# Editing a minibinder against a toxin from Gammaproteobacteria

Target toxin, possibly one domain of the protein: MSRYRLAPAADQDIEAIATYTFETWGEQQTELYLDSLAKLFSTIAESPYLGRERKEIRSGIFSRNHQKHIIFYRVSEDWVEILRVLHHARDVEGAFE

Starting minibinder: MSALDLFRKILREVFREGRDKNGNLDPDKAFDILIKVVEENEEVSEEFENELREVFEKEKKKGDPRVAIFKVALFVFRYLLSKQ

Predicted starting complex, target first:
Amino acid sequence: MSRYRLAPAADQDIEAIATYTFETWGEQQTELYLDSLAKLFSTIAESPYLGRERKEIRSGIFSRNHQKHIIFYRVSEDWVEILRVLHHARDVEGAFE
Amino acid sequence: MSALDLFRKILREVFREGRDKNGNLDPDKAFDILIKVVEENEEVSEEFENELREVFEKEKKKGDPRVAIFKVALFVFRYLLSKQ
């Protein structure tokens, strides 16, 4: 199964990442990173339970690391919802309030 | 096609194909390619195309045509997200 959906907050996270990457490293690095994120989301949807369950945040939330970011998601019967894409140094608990 | 998939496609097409024979970005060509890619995947009203052109011209005045094209692509991404 390779179905996933992006929550509105994850869409905003991705926009911010794309903007920062473009301003810092240019168009090629932006394309490569966005491609790698999209591929990872599909991989998560195929094997959603390989991620780490983050019960300390909330039961049912999972995470996977990707470069300098952590992908937070929730699993539904037929698809995965990507909840947040956060930088490792960011306060994770504050992102879920 | 998702908003992220269309955004990725736009960036790839405009920065790969929007170049002159010397490999330098041709921002007007890149903008035309952007419009074509969006039209292939979404209904594009004359009003929406005019909005994109206004963003493009405004951003070009800031001096970096690569940034101008990127900002138009971002505008499309935000638009698609707002449609839910």

All structures and binding effects described here came from computation, not measurement.

## 1. R8D/F70Y

With R8D/F70Y, predicted binding weakened sharply relative to the template (the best design so far, here the starting one). In the binder's helix 1, R8 had lain against target L34, D35 and A38, forming a salt bridge with D35. In helix 4, F70 had covered target A18, T19 and F22. The variant could not be placed reliably. Charge repulsion from D35 or a poorly accommodated tyrosine hydroxyl could have been responsible.

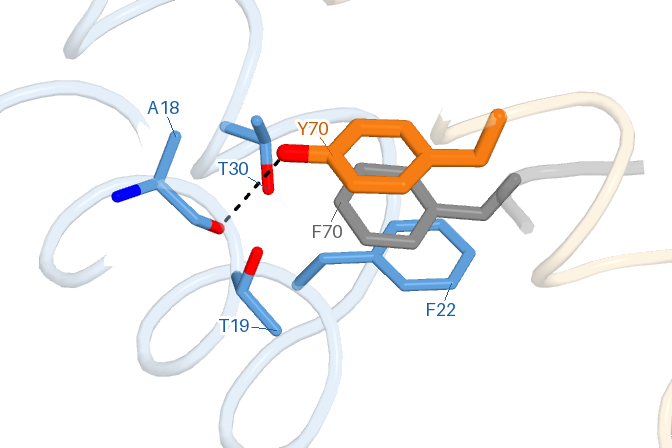
Binder edit F70Y near target A18, T19, F22 and T30, with the old side chain gray, the new one orange and target residues blue. In every panel, a dashed line is a polar contact in that particular model; only those that persist from model to model count as bonds in the text.

## 2. R8Y/R19L

Once R8Y/R19L was introduced, the design became a far weaker binder in the prediction, with no dependable pose. Binder R8 had paired with target D35, and loop residue R19 with target E27. Neither replacement carries a charge, which may have left both acids less well compensated.

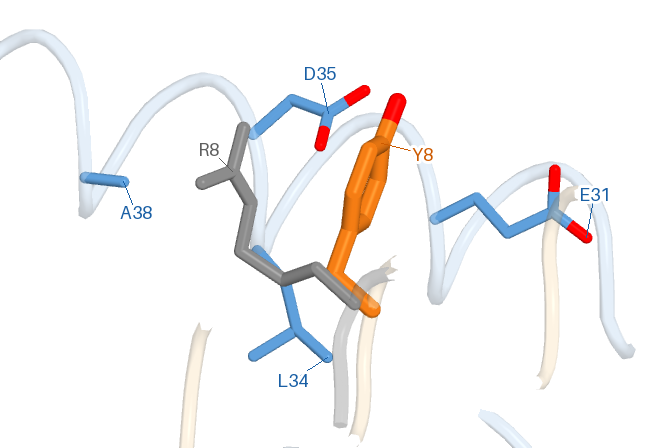
R8Y laid onto the template's pose, near target E31, L34, D35 and A38.

## 3. F15Y/F70L

Grafting F15Y/F70L onto the template greatly loosened its predicted grip. Binder F15, in helix 1, had rested against target F22 and E27, while binder F70 also met F22. One ring gained a hydroxyl and the other gave way to a smaller side chain. Either might have disturbed this aromatic cluster, but no trustworthy pose emerged.

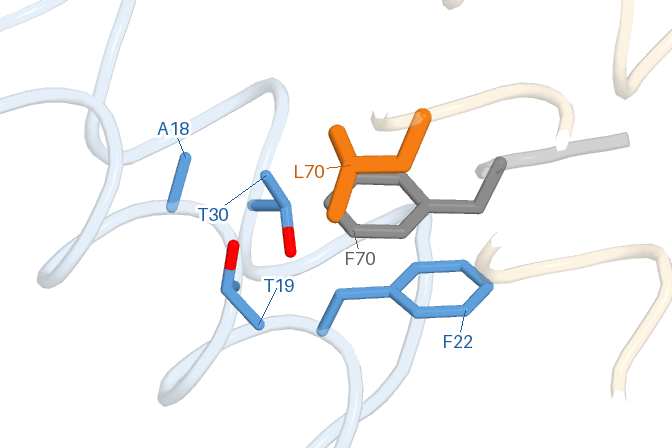
F70L beside target A18, T19, F22 and T30.

## 4. L11Y

With L11Y, computed binding weakened. The helix 1 leucine had only grazed target T30, E31 and L34. Tyrosine reached target F22, E27, T30 and E31 and hydrogen-bonded to the E27 backbone. These added contacts did not explain the decline, a reminder that more contact need not mean a better design.

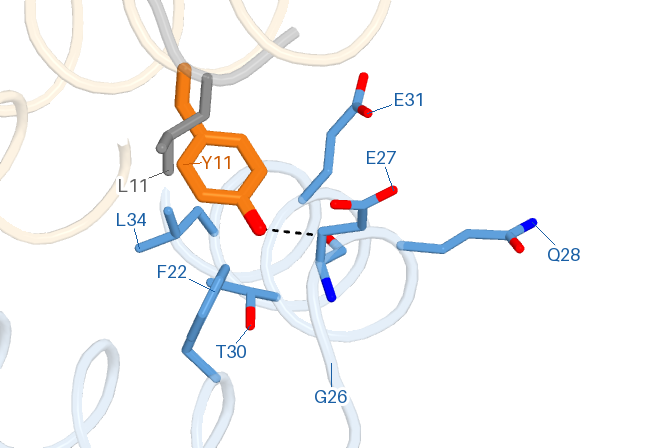
L11Y among target residues including F22, E27, T30 and E31.

## 5. D5W/R66F

Once D5W/R66F was introduced, the design was predicted to be a much weaker binder, and its placement became uncertain. Binder D5, in helix 1, had made no lasting target contact, whereas R66, in helix 4, had formed a salt bridge with target E27. Losing that bridge was a plausible cause, though the tryptophan may also have contributed.

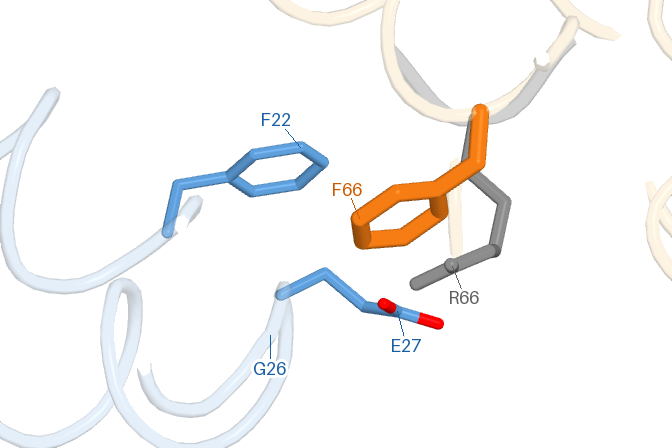
R66F overlaid on the template's pose, near target F22, G26 and E27.

## 6. R8W

Grafting R8W onto the template severely loosened its modelled grip, leaving no reliable pose. Arginine had offered a flexible stem to target L34 and A38 and a charge to D35. The broad, rigid indole probably fitted this stretch of target helix poorly.

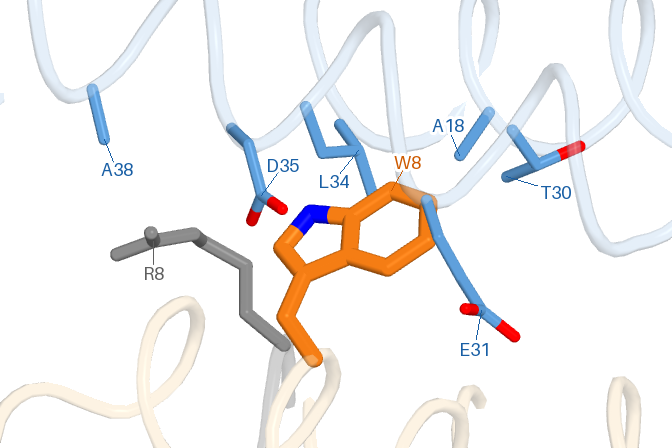
R8W laid onto the template's pose, near target residues including L34, D35 and A38.

## 7. L11N/V67F

With L11N/V67F, predicted binding fell steeply. Binder L11 had only brushed the target, and V67, in helix 4, had touched target F22. Asparagine might have weakened the binder's hydrophobic packing, or phenylalanine might have crowded F22. Without a credible pose, both remained conjectures.

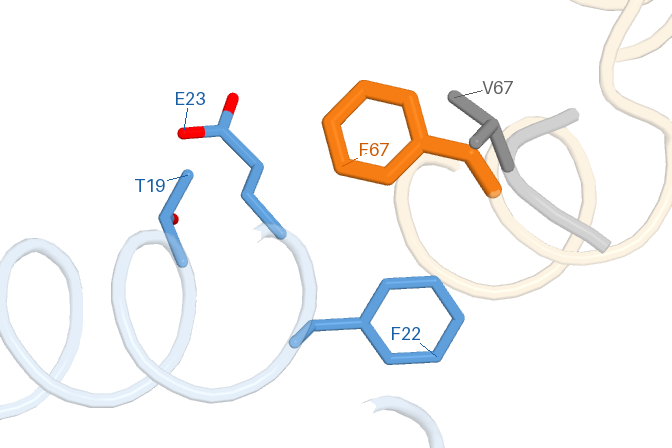
V67F beside target T19, F22 and E23.

## 8. R8H

Once R8H was introduced, the design became a far weaker predicted binder with no settled position. Histidine is shorter than arginine and mostly neutral. On this template, it apparently replaced neither the bridge to target D35 nor the contact with L34 and A38.

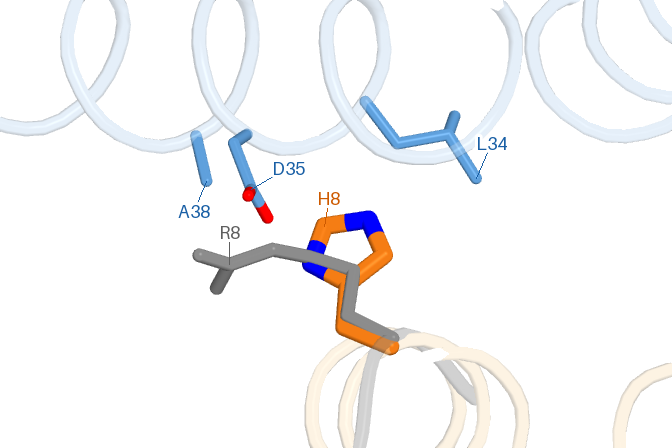
R8H overlaid on the template's pose, near target L34, D35 and A38.

## 9. R78W

Grafting R78W onto the template greatly loosened its computed grip, and the pose became doubtful. Binder R78, in helix 4, had both lain against target E15 and paired with its charge. Tryptophan supplies bulk without charge, so this lone edit suggested that E15 favored a cationic partner.

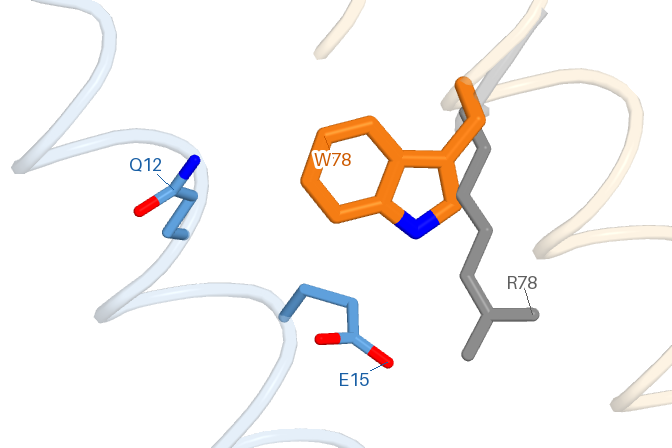
R78W beside target Q12 and E15.

## 10. F70M/R78Y

With F70M/R78Y, predicted binding weakened drastically, and no convincing complex formed. Flexible methionine replaced the binder's ring over target A18, T19 and F22, while tyrosine removed the charge facing target E15. Since R78W alone had been so costly, the second edit might have been sufficient.

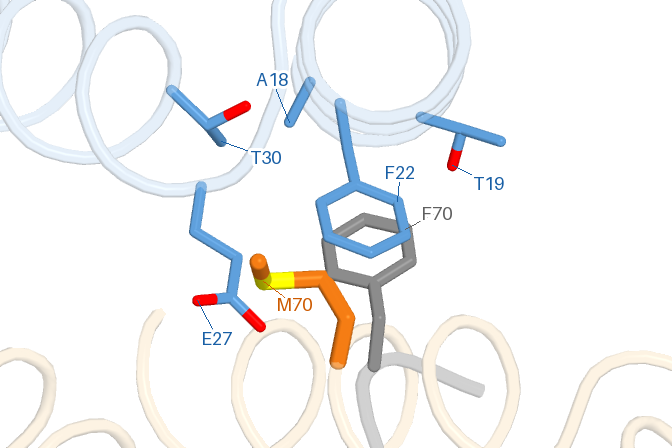
F70M near target A18, T19, F22, E27 and T30.

## 11. R8L/F77Q

Once R8L/F77Q was introduced, the design was expected to be a much weaker binder and could not be positioned with confidence. Leucine gave up the charge pairing with target D35. In helix 4, polar glutamine replaced a ring that had leaned on target E15. Their separate costs were unknown.

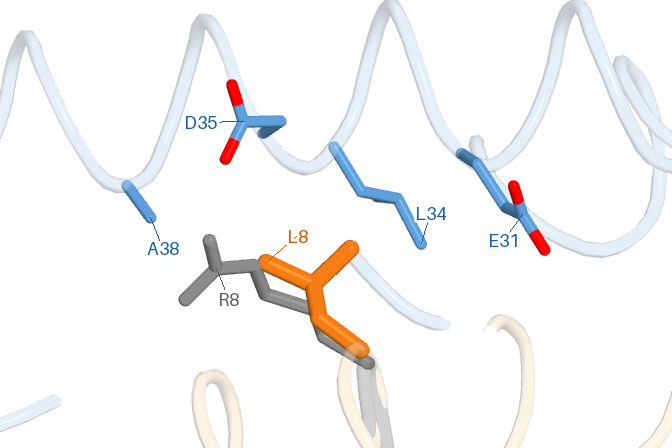
R8L near target E31, L34, D35 and A38.

## 12. R12I

Grafting R12I onto the template sharply loosened its predicted grip, with no dependable pose remaining. Binder R12, a turn along helix 1 from R8, had also bridged to target D35. Short, nonpolar isoleucine cannot do so, and R8 apparently could not compensate.

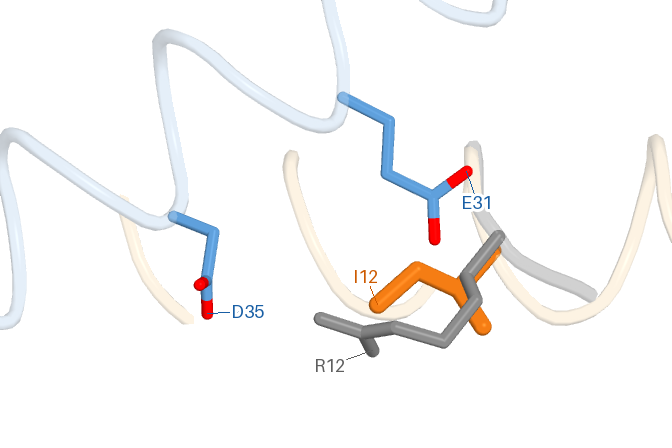
R12I beside target E31 and D35.

## 13. L4I

With L4I, predicted binding improved, and this variant became the template. Near the start of helix 1, leucine had contacted target L6, I14 and F41. The binder now shifted, and isoleucine met target E31, L34 and D35 instead. Binder R8 kept its D35 bridge but traded its packing against L34, D35 and A38 for E31. Binder F7 also reached target E31, and binder R66 met target F22. The benefit may have come from this rearrangement as a whole.

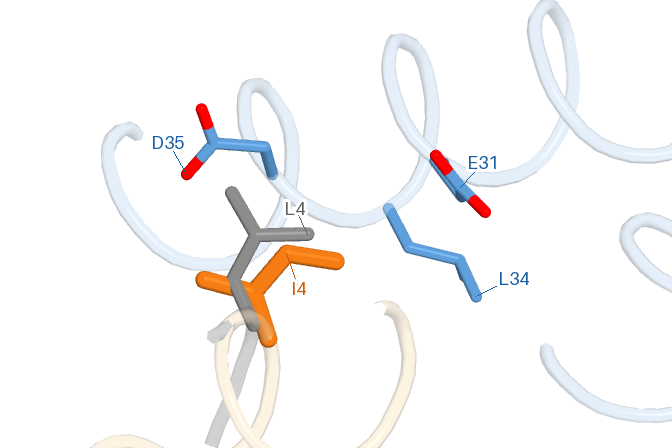
L4I near target E31, L34 and D35, with the old binder laid onto the new pose.

## 14. L74S

Once L74S was introduced, the design became a far weaker binder in the model, lacking a reliable pose. In the new template, this helix 4 leucine had rested on target E15 and A18. Small, polar serine probably left a gap where nonpolar surface had met.

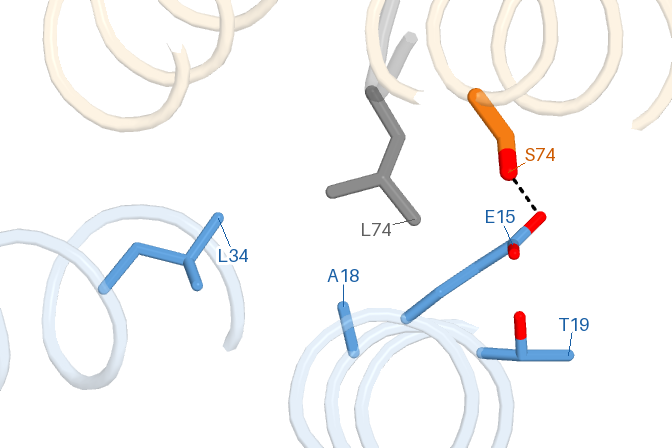
L74S near target E15, A18, T19 and L34.

## 15. I4F/R8I

Grafting I4F/R8I onto the template improved its predicted grip, and both edits were carried forward. The pose shifted again. Binder F4 reached target L6, I14, L34, A38 and F41, a hydrophobic patch well suited to a large ring. Binder I8 lay against target L34 and D35, giving up arginine's D35 bridge and E31 contact.

Elsewhere, binder R12 gained a bridge to target E31, and binder F7 moved from target E31 to A18. Binder K71 lost its bridge to target E15, and binder F70 left target T30. Neither edit could be credited alone, but position 8 evidently did not need a charge in this setting.

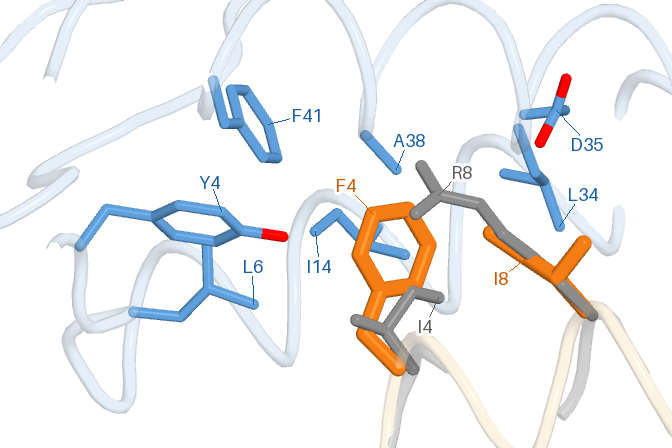
I4F/R8I near target residues including L6, I14, L34, D35, A38 and F41, with the old binder laid onto the new pose.

## 16. R66Q

With R66Q, computed binding weakened greatly. The binder's salt bridge to target E27 disappeared, and glutamine only skimmed target F22 and E27. Polarity alone seemed unable to substitute for arginine's charge and reach.

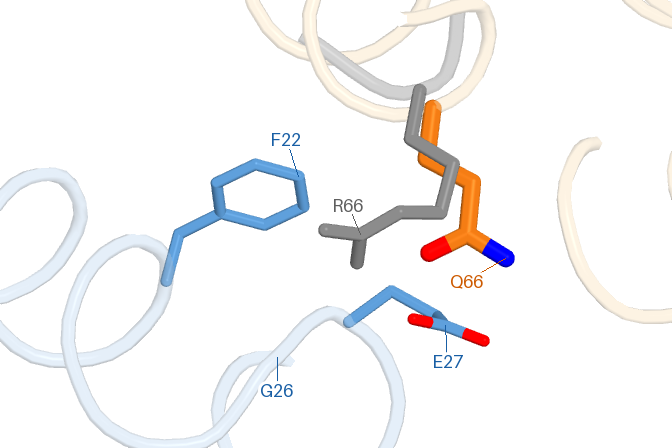
R66Q beside target F22, G26 and E27.

## 17. R19Y/F70W

Once R19Y/F70W was introduced, the design became a weaker predicted binder. Binder Y19 made a hydrogen bond to target E27 in place of the salt bridge. Binder W70 kept target A18 and F22 but exchanged T19 for T30. Binder L11 gained contact with target E31, while the binder's F7, F15 and R16 lost target A18, F22 and E31, respectively. The lost charge or the larger ring could have unsettled these neighbors.

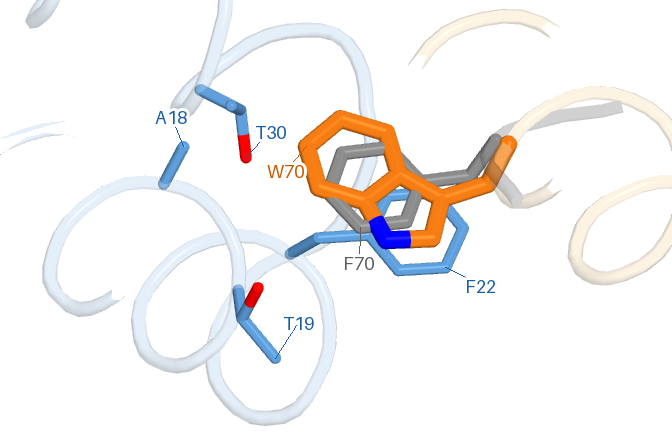
F70W near target A18, T19, F22 and T30.

## 18. F70I/Q84M

Grafting F70I/Q84M onto the template greatly loosened its predicted grip. Binder I70 retained only target F22. At the binder's C-terminus, Q84 had grazed target D11, and methionine made no persistent contact. Binder V67 and F77 gained target F22 and L6, respectively, but binder F7 left target A18, and the bridges from binder R16 and R66 to target E31 and E27 disappeared. Reduced coverage at position 70 seemed the likelier cause, though it was not isolated.

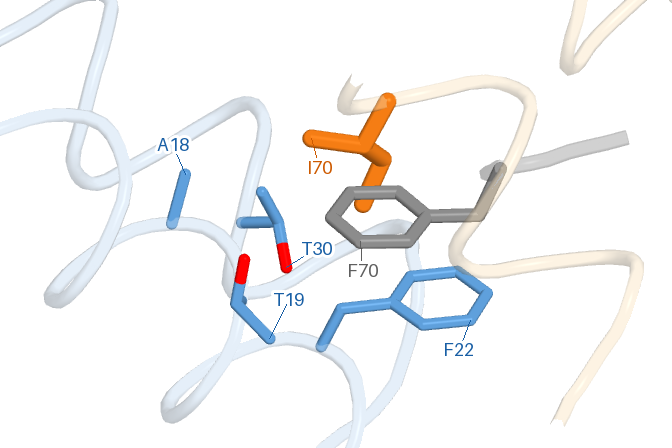
F70I beside target A18, T19, F22 and T30.

## 19. F77Y

With F77Y, predicted binding improved, and the edit was kept. Phenylalanine had contacted target I14 and E15, whereas tyrosine retained only I14. A hydroxyl might suit the polar surroundings, but the contacts did not account for the gain.

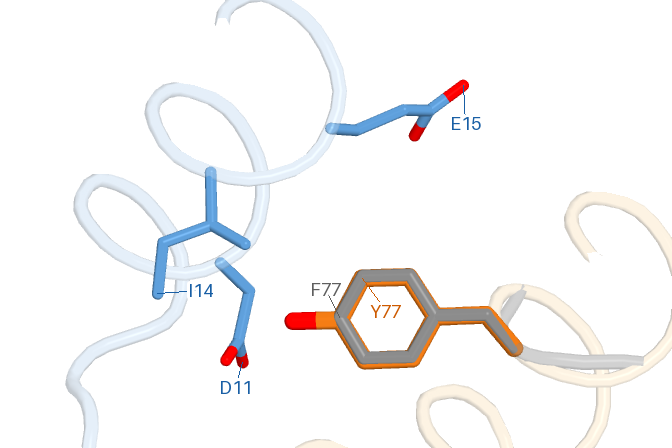
F77Y near target D11, I14 and E15.

## What the predictions favor

The best design overall carried L4F/R8I/F77Y relative to the start. It was predicted to bind far better, with a confidently modelled interface.

Final minibinder: MSAFDLFIKILREVFREGRDKNGNLDPDKAFDILIKVVEENEEVSEEFENELREVFEKEKKKGDPRVAIFKVALFVYRYLLSKQ

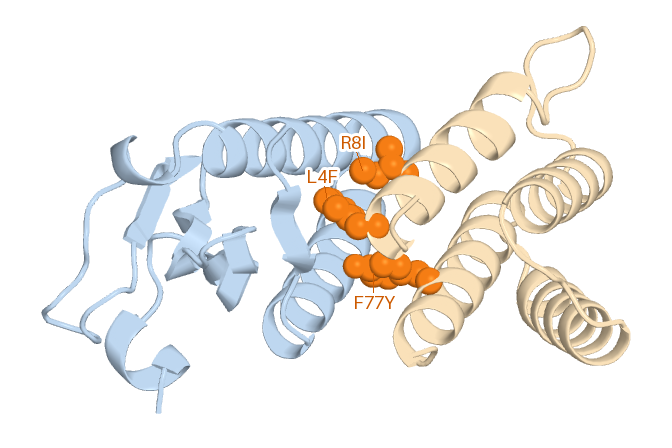
The final complex, with the target pale blue, the binder pale orange and side chains that differ from the start as orange spheres.

The predictions favor a hydrophobic center. Binder F4 covers the target patch around L6, I14 and F41, with binder F7 and I8 against target L34 and binder Y77 against target I14. Binder F15 and F70 flank target F22. Every variant replacing either ring fared worse, although each carried a second edit.

They also favor arginines facing the target's acids: binder R12 at E31 and D35, R16 at E31, R19 and R66 at E27, and R78 at E15. Single edits supported positions 12, 66 and 78 most directly.

The changes to avoid are removing those charges, placing serine at binder position 74 or tyrosine at 11, and putting tryptophan or histidine at 8. Position 8 appears to depend on context, since isoleucine was favored there together with F4 in a shifted pose.